Side-chain changes in a nanobody directed at a GCN5-related N-acetyltransferase

Target, the GCN5-related N-acetyltransferase of Thermanaerovibrio acidaminovorans: MLSVKFKLLSPDDVGPDYVAWMNDPDVTRYLECRFRSYTEEDLRGFVRAMVDSGNNFLFGIYDGEKHVGNIKIGNVDWKHRYGDLGLVIGLKEYWGRGVATKAIDYCCSYAKCELGLRKLFAGIYDGNVGSLRAFLKCGFSKAGVLKEHRICGGTYVDELIVERLL

Starting nanobody: QVQLVESGGGSVQAGGSLRLSCAASGYTGEMVTTAWFRQAPGKGDERVAVILIRSGYTNYADSVKGRFTISQDNAKNTVYLQMNSLKPEDTALYYCASVFQGSDGKQPLNWGQGTQVTVSS

Here is the predicted structure of the unmutated complex.
Amino acid sequence: MLSVKFKLLSPDDVGPDYVAWMNDPDVTRYLECRFRSYTEEDLRGFVRAMVDSGNNFLFGIYDGEKHVGNIKIGNVDWKHRYGDLGLVIGLKEYWGRGVATKAIDYCCSYAKCELGLRKLFAGIYDGNVGSLRAFLKCGFSKAGVLKEHRICGGTYVDELIVERLL
Amino acid sequence: QVQLVESGGGSVQAGGSLRLSCAASGYTGEMVTTAWFRQAPGKGDERVAVILIRSGYTNYADSVKGRFTISQDNAKNTVYLQMNSLKPEDTALYYCASVFQGSDGKQPLNWGQGTQVTVSS
């Protein structure tokens, strides 16, 4: 079992691994960002926007000094006390090793204990079985399906919505 | 039962300042998050500021950024909203909401009744 750590990103945390995996089509296959390429400057701007938003909390996932992926508690509604989750495990050698489950668990605890949230949800592209399993292991359950909501692999696919009361 | 009490509202001329307080009483749990909201006549609620108590993280609505400051008293269950350079459009009922950490793992949300702020042109 890998021991990973979590850190709220700042723009200075954008490094070559992060740039590389955001431009790798295998990594971004199930992400909206796959439709463009990104420079280091683009990603620093994105991280800055998250920090400045007041309702997005973007964490880096680290194995020692190695930046393995990101997970975000996003679009927080402070009145109704919910948010969404999105993640990427950017280094492929870390796939299938429980990193996503650990990151989702961390964010559930952070959302409850640090942000005071009641609920998290996530959208998962149909066919992304690894992500679905990770969310189910973390106590999320199916809330609905958005039919043919995303383009993936040249076709329209459903988006499964999962949720958890914290 | 926890009760949130706002104070510090009142009337002020444009360009003036007010400091609002949000204090918890009857409190036995730890305050986790506090937000200030405002409701102007005929408008929906606007979250103007939020503070995460443990980290000290703060954030502001664009409409008040640079003019309002949310802060906390290190030793007390009290959160402040310093409002500077007030404008007539800041006229609203200001109220706070706080999430507490209960020993049973629950995180109850409490709302204050609000304090009126009126800014004259």

The site on the target comprises Val51 to Asn55 with nearby Phe57; Trp78, Lys79 and Arg81; and a helix and loop from Lys112 to Leu117. Numbering is sequential along each chain and follows no antibody scheme. All structures and binding effects here are computed, not measured. Each mutant is built on and compared with the reference, the best design so far, and its changes are kept only where stated.

(1) T33G removes a CDR1 side chain that rests against target Trp78, at a position hydrogen-bonded to the target's Leu115 backbone. The change is predicted to diminish binding greatly. No reliable pose emerges, perhaps because glycine leaves a gap and loosens the backbone.

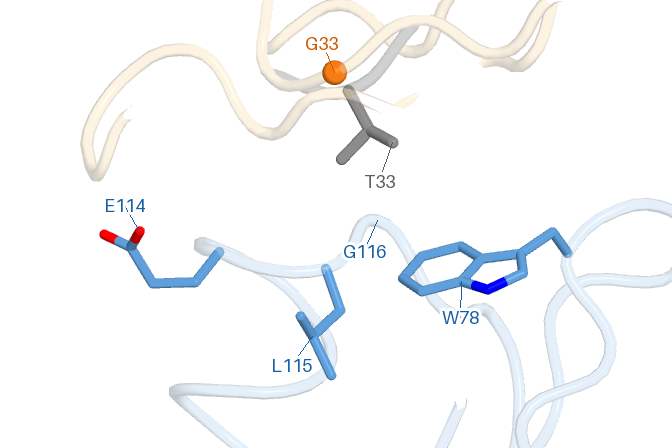
T33G, with the old side chain in gray, the new residue in orange, and target Trp78, Glu114 and Leu115 in blue. Dashes in these pictures mark polar contacts in a single prediction; the description keeps to bonds found in a majority of the models.

(2) V32I enlarges a CDR1 residue lying against target Glu114. Predicted binding is essentially unchanged, and valine stays. Isoleucine meets the same glutamate, so its extra carbon appears to add little.

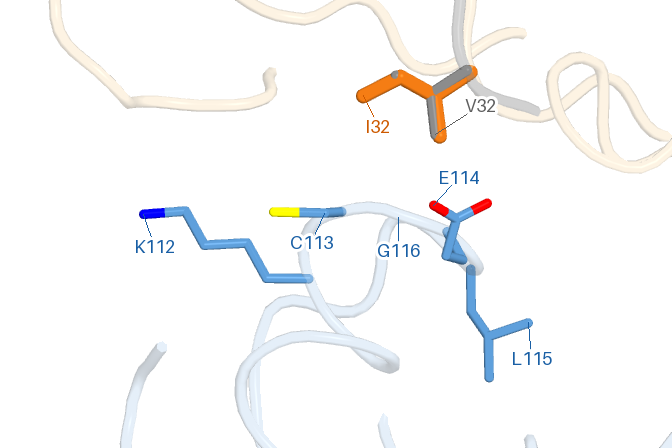
V32I beside target Glu114 and Leu115.

(3) N59R replaces a CDR2 asparagine that touches target Gly54 and hydrogen-bonds to the target's Asp52 backbone. This is predicted to boost binding, and the mutant becomes the reference. Arginine gives up the bond but lies along target Gly54 and Phe57, while binder Arg47 gains a bond to the Gly54 backbone. Binder Thr33 trades its earlier contacts for packing against target Leu115, and binder Tyr57 leaves target Phe57. The benefit may come from this wider rearrangement.

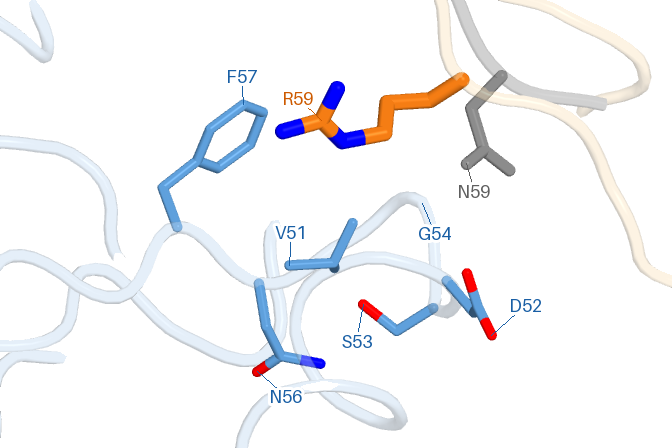
N59R near target Asp52, Gly54 and Phe57.

(4) L109Y puts an aromatic ring where a CDR3 leucine leans on target Arg81. Binding is predicted to diminish sharply. The complex cannot be modelled with confidence, possibly because the ring is too bulky here.

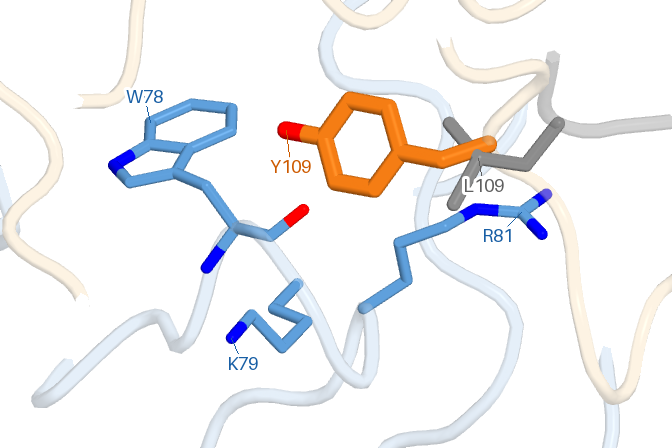
L109Y with target Trp78, Lys79 and Arg81.

(5) R54Y+S55R alters two CDR2 neighbours: Arg54 forms a salt bridge with target Glu114, which Ser55 only grazes. Together they are predicted to diminish binding severely. No dependable pose remains, suggesting that an arginine one position along cannot stand in for the original.

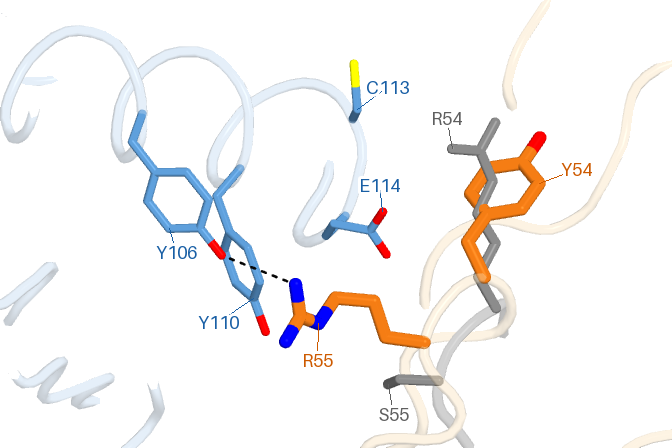
R54Y+S55R near target Tyr110 and Glu114.

(6) T33I+Q107N changes binder Thr33, now against target Leu115, and binder Gln107, which hydrogen-bonds through its backbone to target Arg81 and both touches target Lys112 and bonds to its backbone. The prediction is greatly diminished binding, with no trustworthy pose. Either the lost hydroxyl or the shorter amide could be responsible.

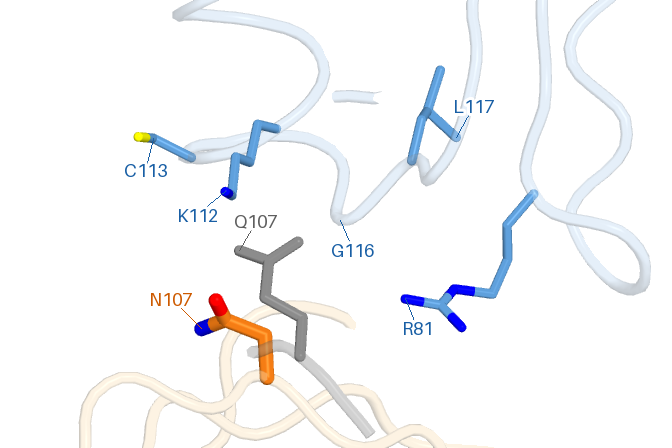
Q107N beside target Arg81 and Lys112.

(7) L52K+V99R adds positive charge at binder Leu52, which contacts target Trp78 and Leu115, and binder Val99, which contacts target Arg81 and Gly116. The pair is predicted to diminish binding strongly. The nanobody's placement becomes uncertain; burying a lysine and setting two arginines side by side are both plausible costs.

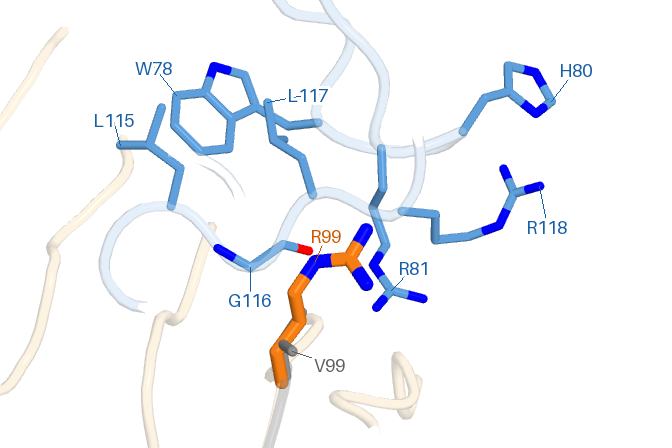
V99R among target Trp78, Arg81 and Gly116.

(8) V50A+R54G trims binder Val50, next to target Trp78, and binder Arg54, paired with target Glu114. Modelled binding diminishes steeply, and no convincing complex forms. Lost hydrophobic cover, the missing salt bridge or both may explain it.

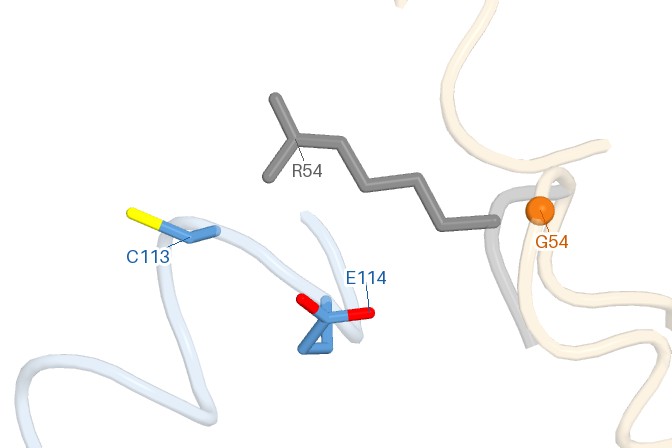
R54G beside target Cys113 and Glu114.

(9) V32I+Y57K combines the isoleucine beside target Glu114 with replacement of binder Tyr57, which in this reference touches target Leu8. It is predicted to diminish binding greatly, leaving the pose unresolved. Since V32I alone is neutral in the starting design, exchanging the ring for lysine is the likelier cause.

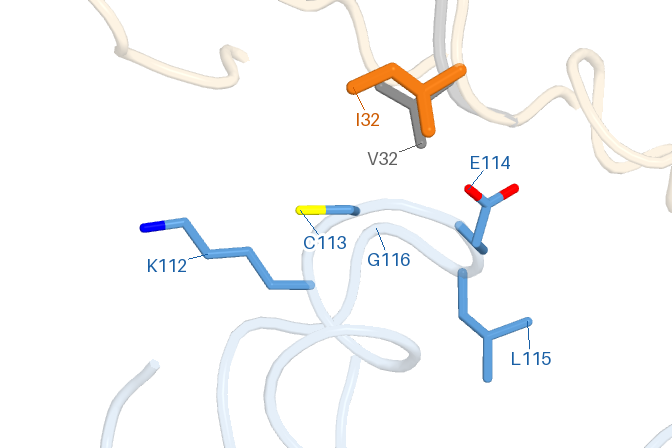
V32I with target Cys113, Glu114 and Leu115.

(10) V32A+R59Y shrinks the valine on target Glu114 and replaces the arginine along target Gly54 and Phe57. Computed binding is much diminished. Without a reliable structure, lost packing at one position cannot be separated from a poorly fitting ring at the other.

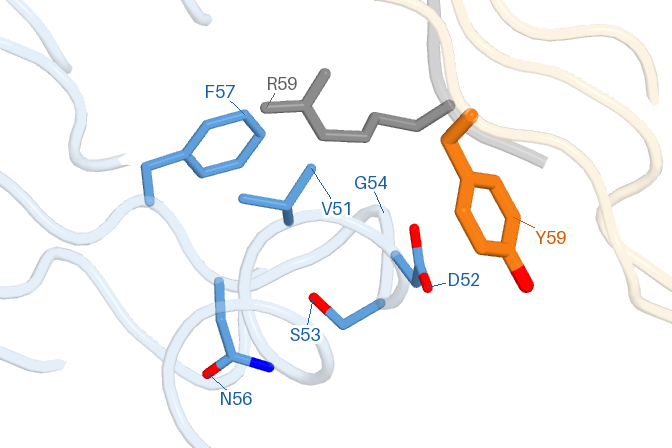
R59Y near target Asp52, Gly54 and Phe57.

(11) S55R+V99W enlarges binder Ser55, at the fringe of target Glu114, and binder Val99, against target Arg81 and Gly116. These changes are predicted to diminish binding heavily. No credible pose results. Tryptophan may overfill the valine's space, although S55R, shared with mutant 5, could also be at fault.

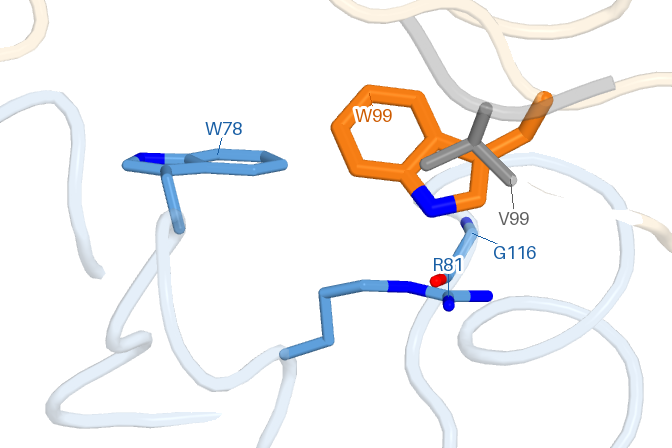
V99W with target Trp78, Arg81 and Gly116.

(12) L109D replaces the leucine on target Arg81 with an acid. Binding is predicted to stay about level, so the reference stands. Aspartate keeps the contact and adds a salt bridge, while binder Asp45 loses its packing against target Lys79. The cost of stripping water from the charges may offset the new pairing.

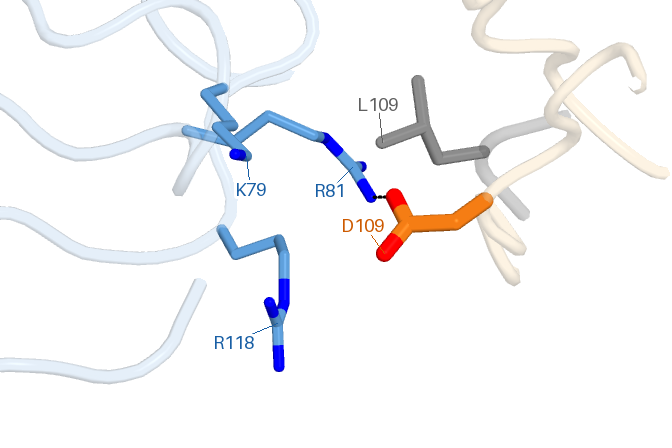
L109D beside target Lys79, Arg81 and Arg118.

(13) Y57T+R59N shortens the tyrosine touching target Leu8 and reverts the arginine on target Gly54 and Phe57. The combination is predicted to diminish binding drastically, and the pose is indeterminate. The starting design accommodates Asn59, so suspicion falls on losing the tyrosine.

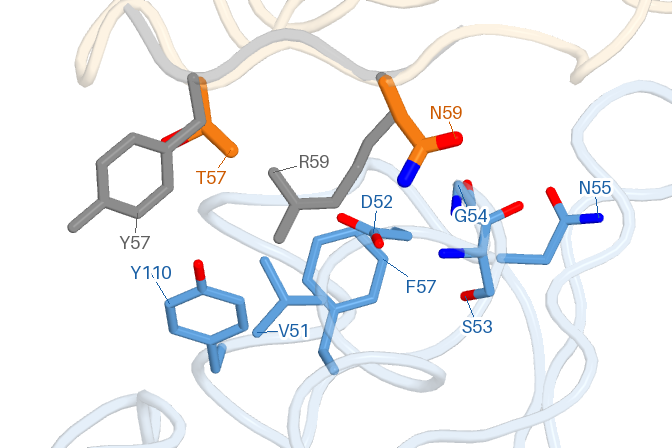
Y57T+R59N near target Asp52, Gly54 and Phe57.

(14) Q101L+Q107T replaces two CDR3 glutamines, the first without a steady partner, the second bonded to target Arg81 and Lys112. The pair is predicted to boost binding and joins N59R in the reference. Leu101 brushes target Lys112 and Cys113. Thr107 still touches Lys112 but no longer bonds to it, and adds a hydrogen bond to Arg81 alongside the backbone one. A firmer hold on that arginine may help, though neither change is tested alone.

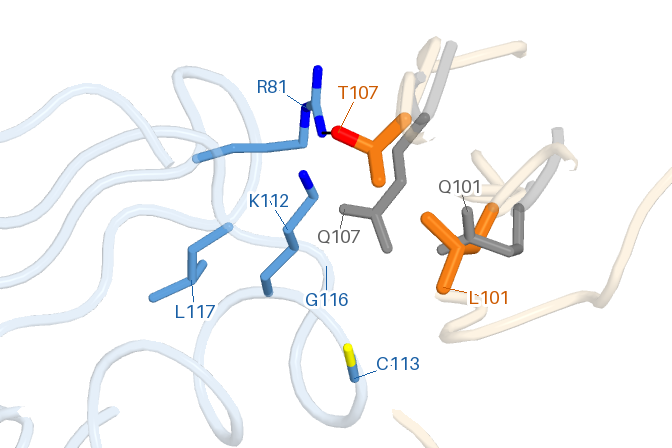
Q101L+Q107T with target Arg81, Lys112 and Cys113.

(15) S55I+P108K alters binder Ser55, now without a stable contact, and binder Pro108, which lightly touches target Arg81. Predicted binding diminishes greatly, with no secure pose. Such slight contacts do not explain the loss, although proline may help shape CDR3.

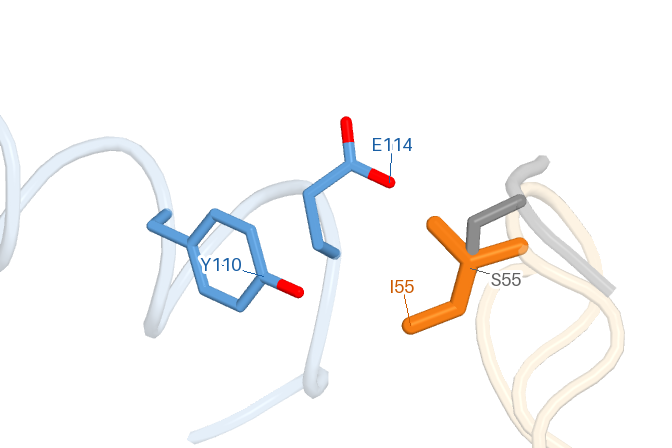
S55I near target Tyr110 and Glu114.

(16) G105D+L109Q changes a CDR3 glycine whose backbone bonds to target Lys112, and the leucine on target Arg81. This is predicted to diminish binding, though less severely than the previous pair. Gln109 still meets Arg81, but Asp105 loses the bond and merely skims target Arg118. Binder Thr107 also loses its backbone bond to Arg81 and its contact with Lys112, suggesting that the loop shifts.

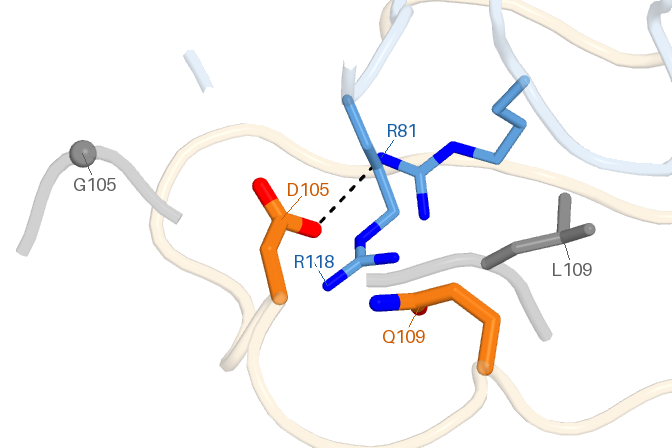
G105D+L109Q beside target Arg81 and Arg118.

(17) R59N+L109D reverts the arginine, now resting only on target Gly54, and again replaces the leucine on target Arg81. The changes are predicted to boost binding, giving a new reference. Asn59 regains its bond to the target's Asp52 backbone, Asp109 forms a salt bridge with Arg81, and binder Leu52 reaches target Phe57. Binder Lys65 loses its own bond to Asp52, and binder Thr107 leaves target Lys112. Neither change is favoured in earlier mutants, so the gain may depend on their combination or on the altered CDR3.

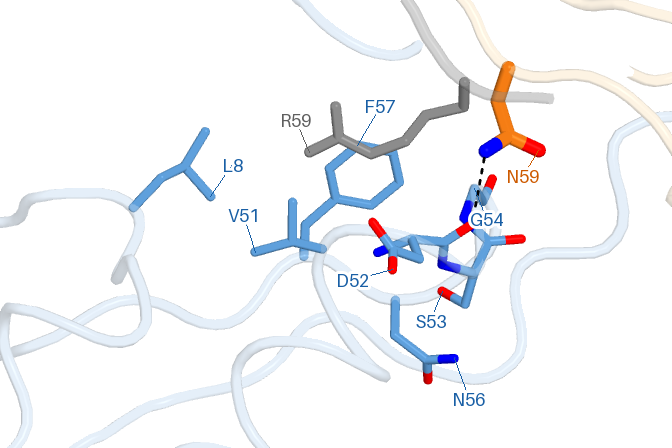
R59N with target Asp52, Gly54 and Phe57.

(18) V99Y introduces a ring at the valine touching target Arg81 and Gly116. It is predicted to diminish binding greatly. No reliable complex is found, as with the mutants carrying arginine or tryptophan here, which suggests room for only a small side chain.

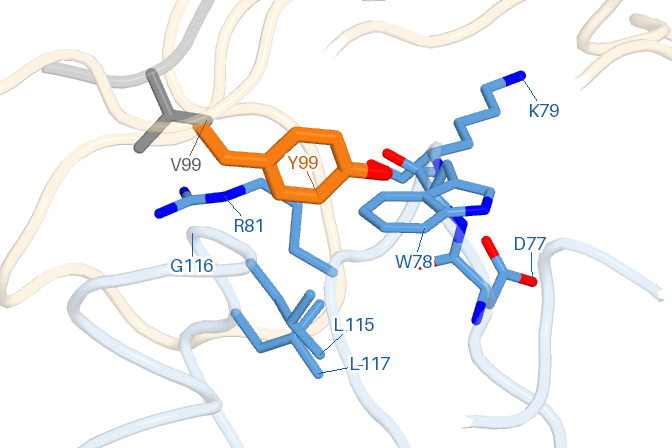
V99Y among target Trp78, Arg81 and Gly116.

The best design is mutant 17, predicted to bind far better than the start. With position 59 restored, its net changes are Q101L+Q107T+L109D, all in CDR3.

Final nanobody: QVQLVESGGGSVQAGGSLRLSCAASGYTGEMVTTAWFRQAPGKGDERVAVILIRSGYTNYADSVKGRFTISQDNAKNTVYLQMNSLKPEDTALYYCASVFLGSDGKTPDNWGQGTQVTVSS

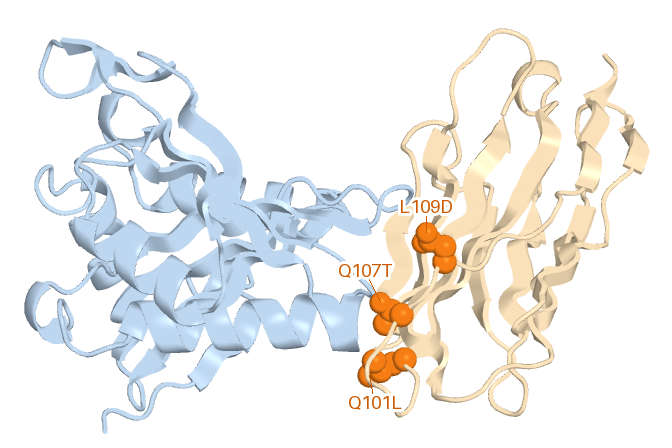
The final complex, with the target pale blue, the binder pale orange, and side chains that differ from the start as orange spheres.

The predictions favour a binder that covers target Trp78 and Leu115 with compact, uncharged side chains: Val32, Thr33, Val50 and Leu52. Around them, charges are paired, with binder Arg54 on target Glu114 and binder Asp45 on target Lys79, which framework Phe37 and Trp111 also contact. Binder Tyr57 and Asn59 supply a ring against target Phe57 and hydrogen bonds to the nearby backbone.

In CDR3, the favoured arrangement surrounds target Arg81 with a small hydrophobic Val99, a hydrogen-bonding Thr107 and an acidic Asp109, while Leu101 meets target Cys113 and the Gly105 backbone holds target Lys112. The clearest changes to avoid are aromatic rings at binder positions 99 and 109 and glycine at 33. Paired changes also argue, less directly, against charge at 52 and against replacing binder Arg54, Ser55, Tyr57, Gly105 or Pro108.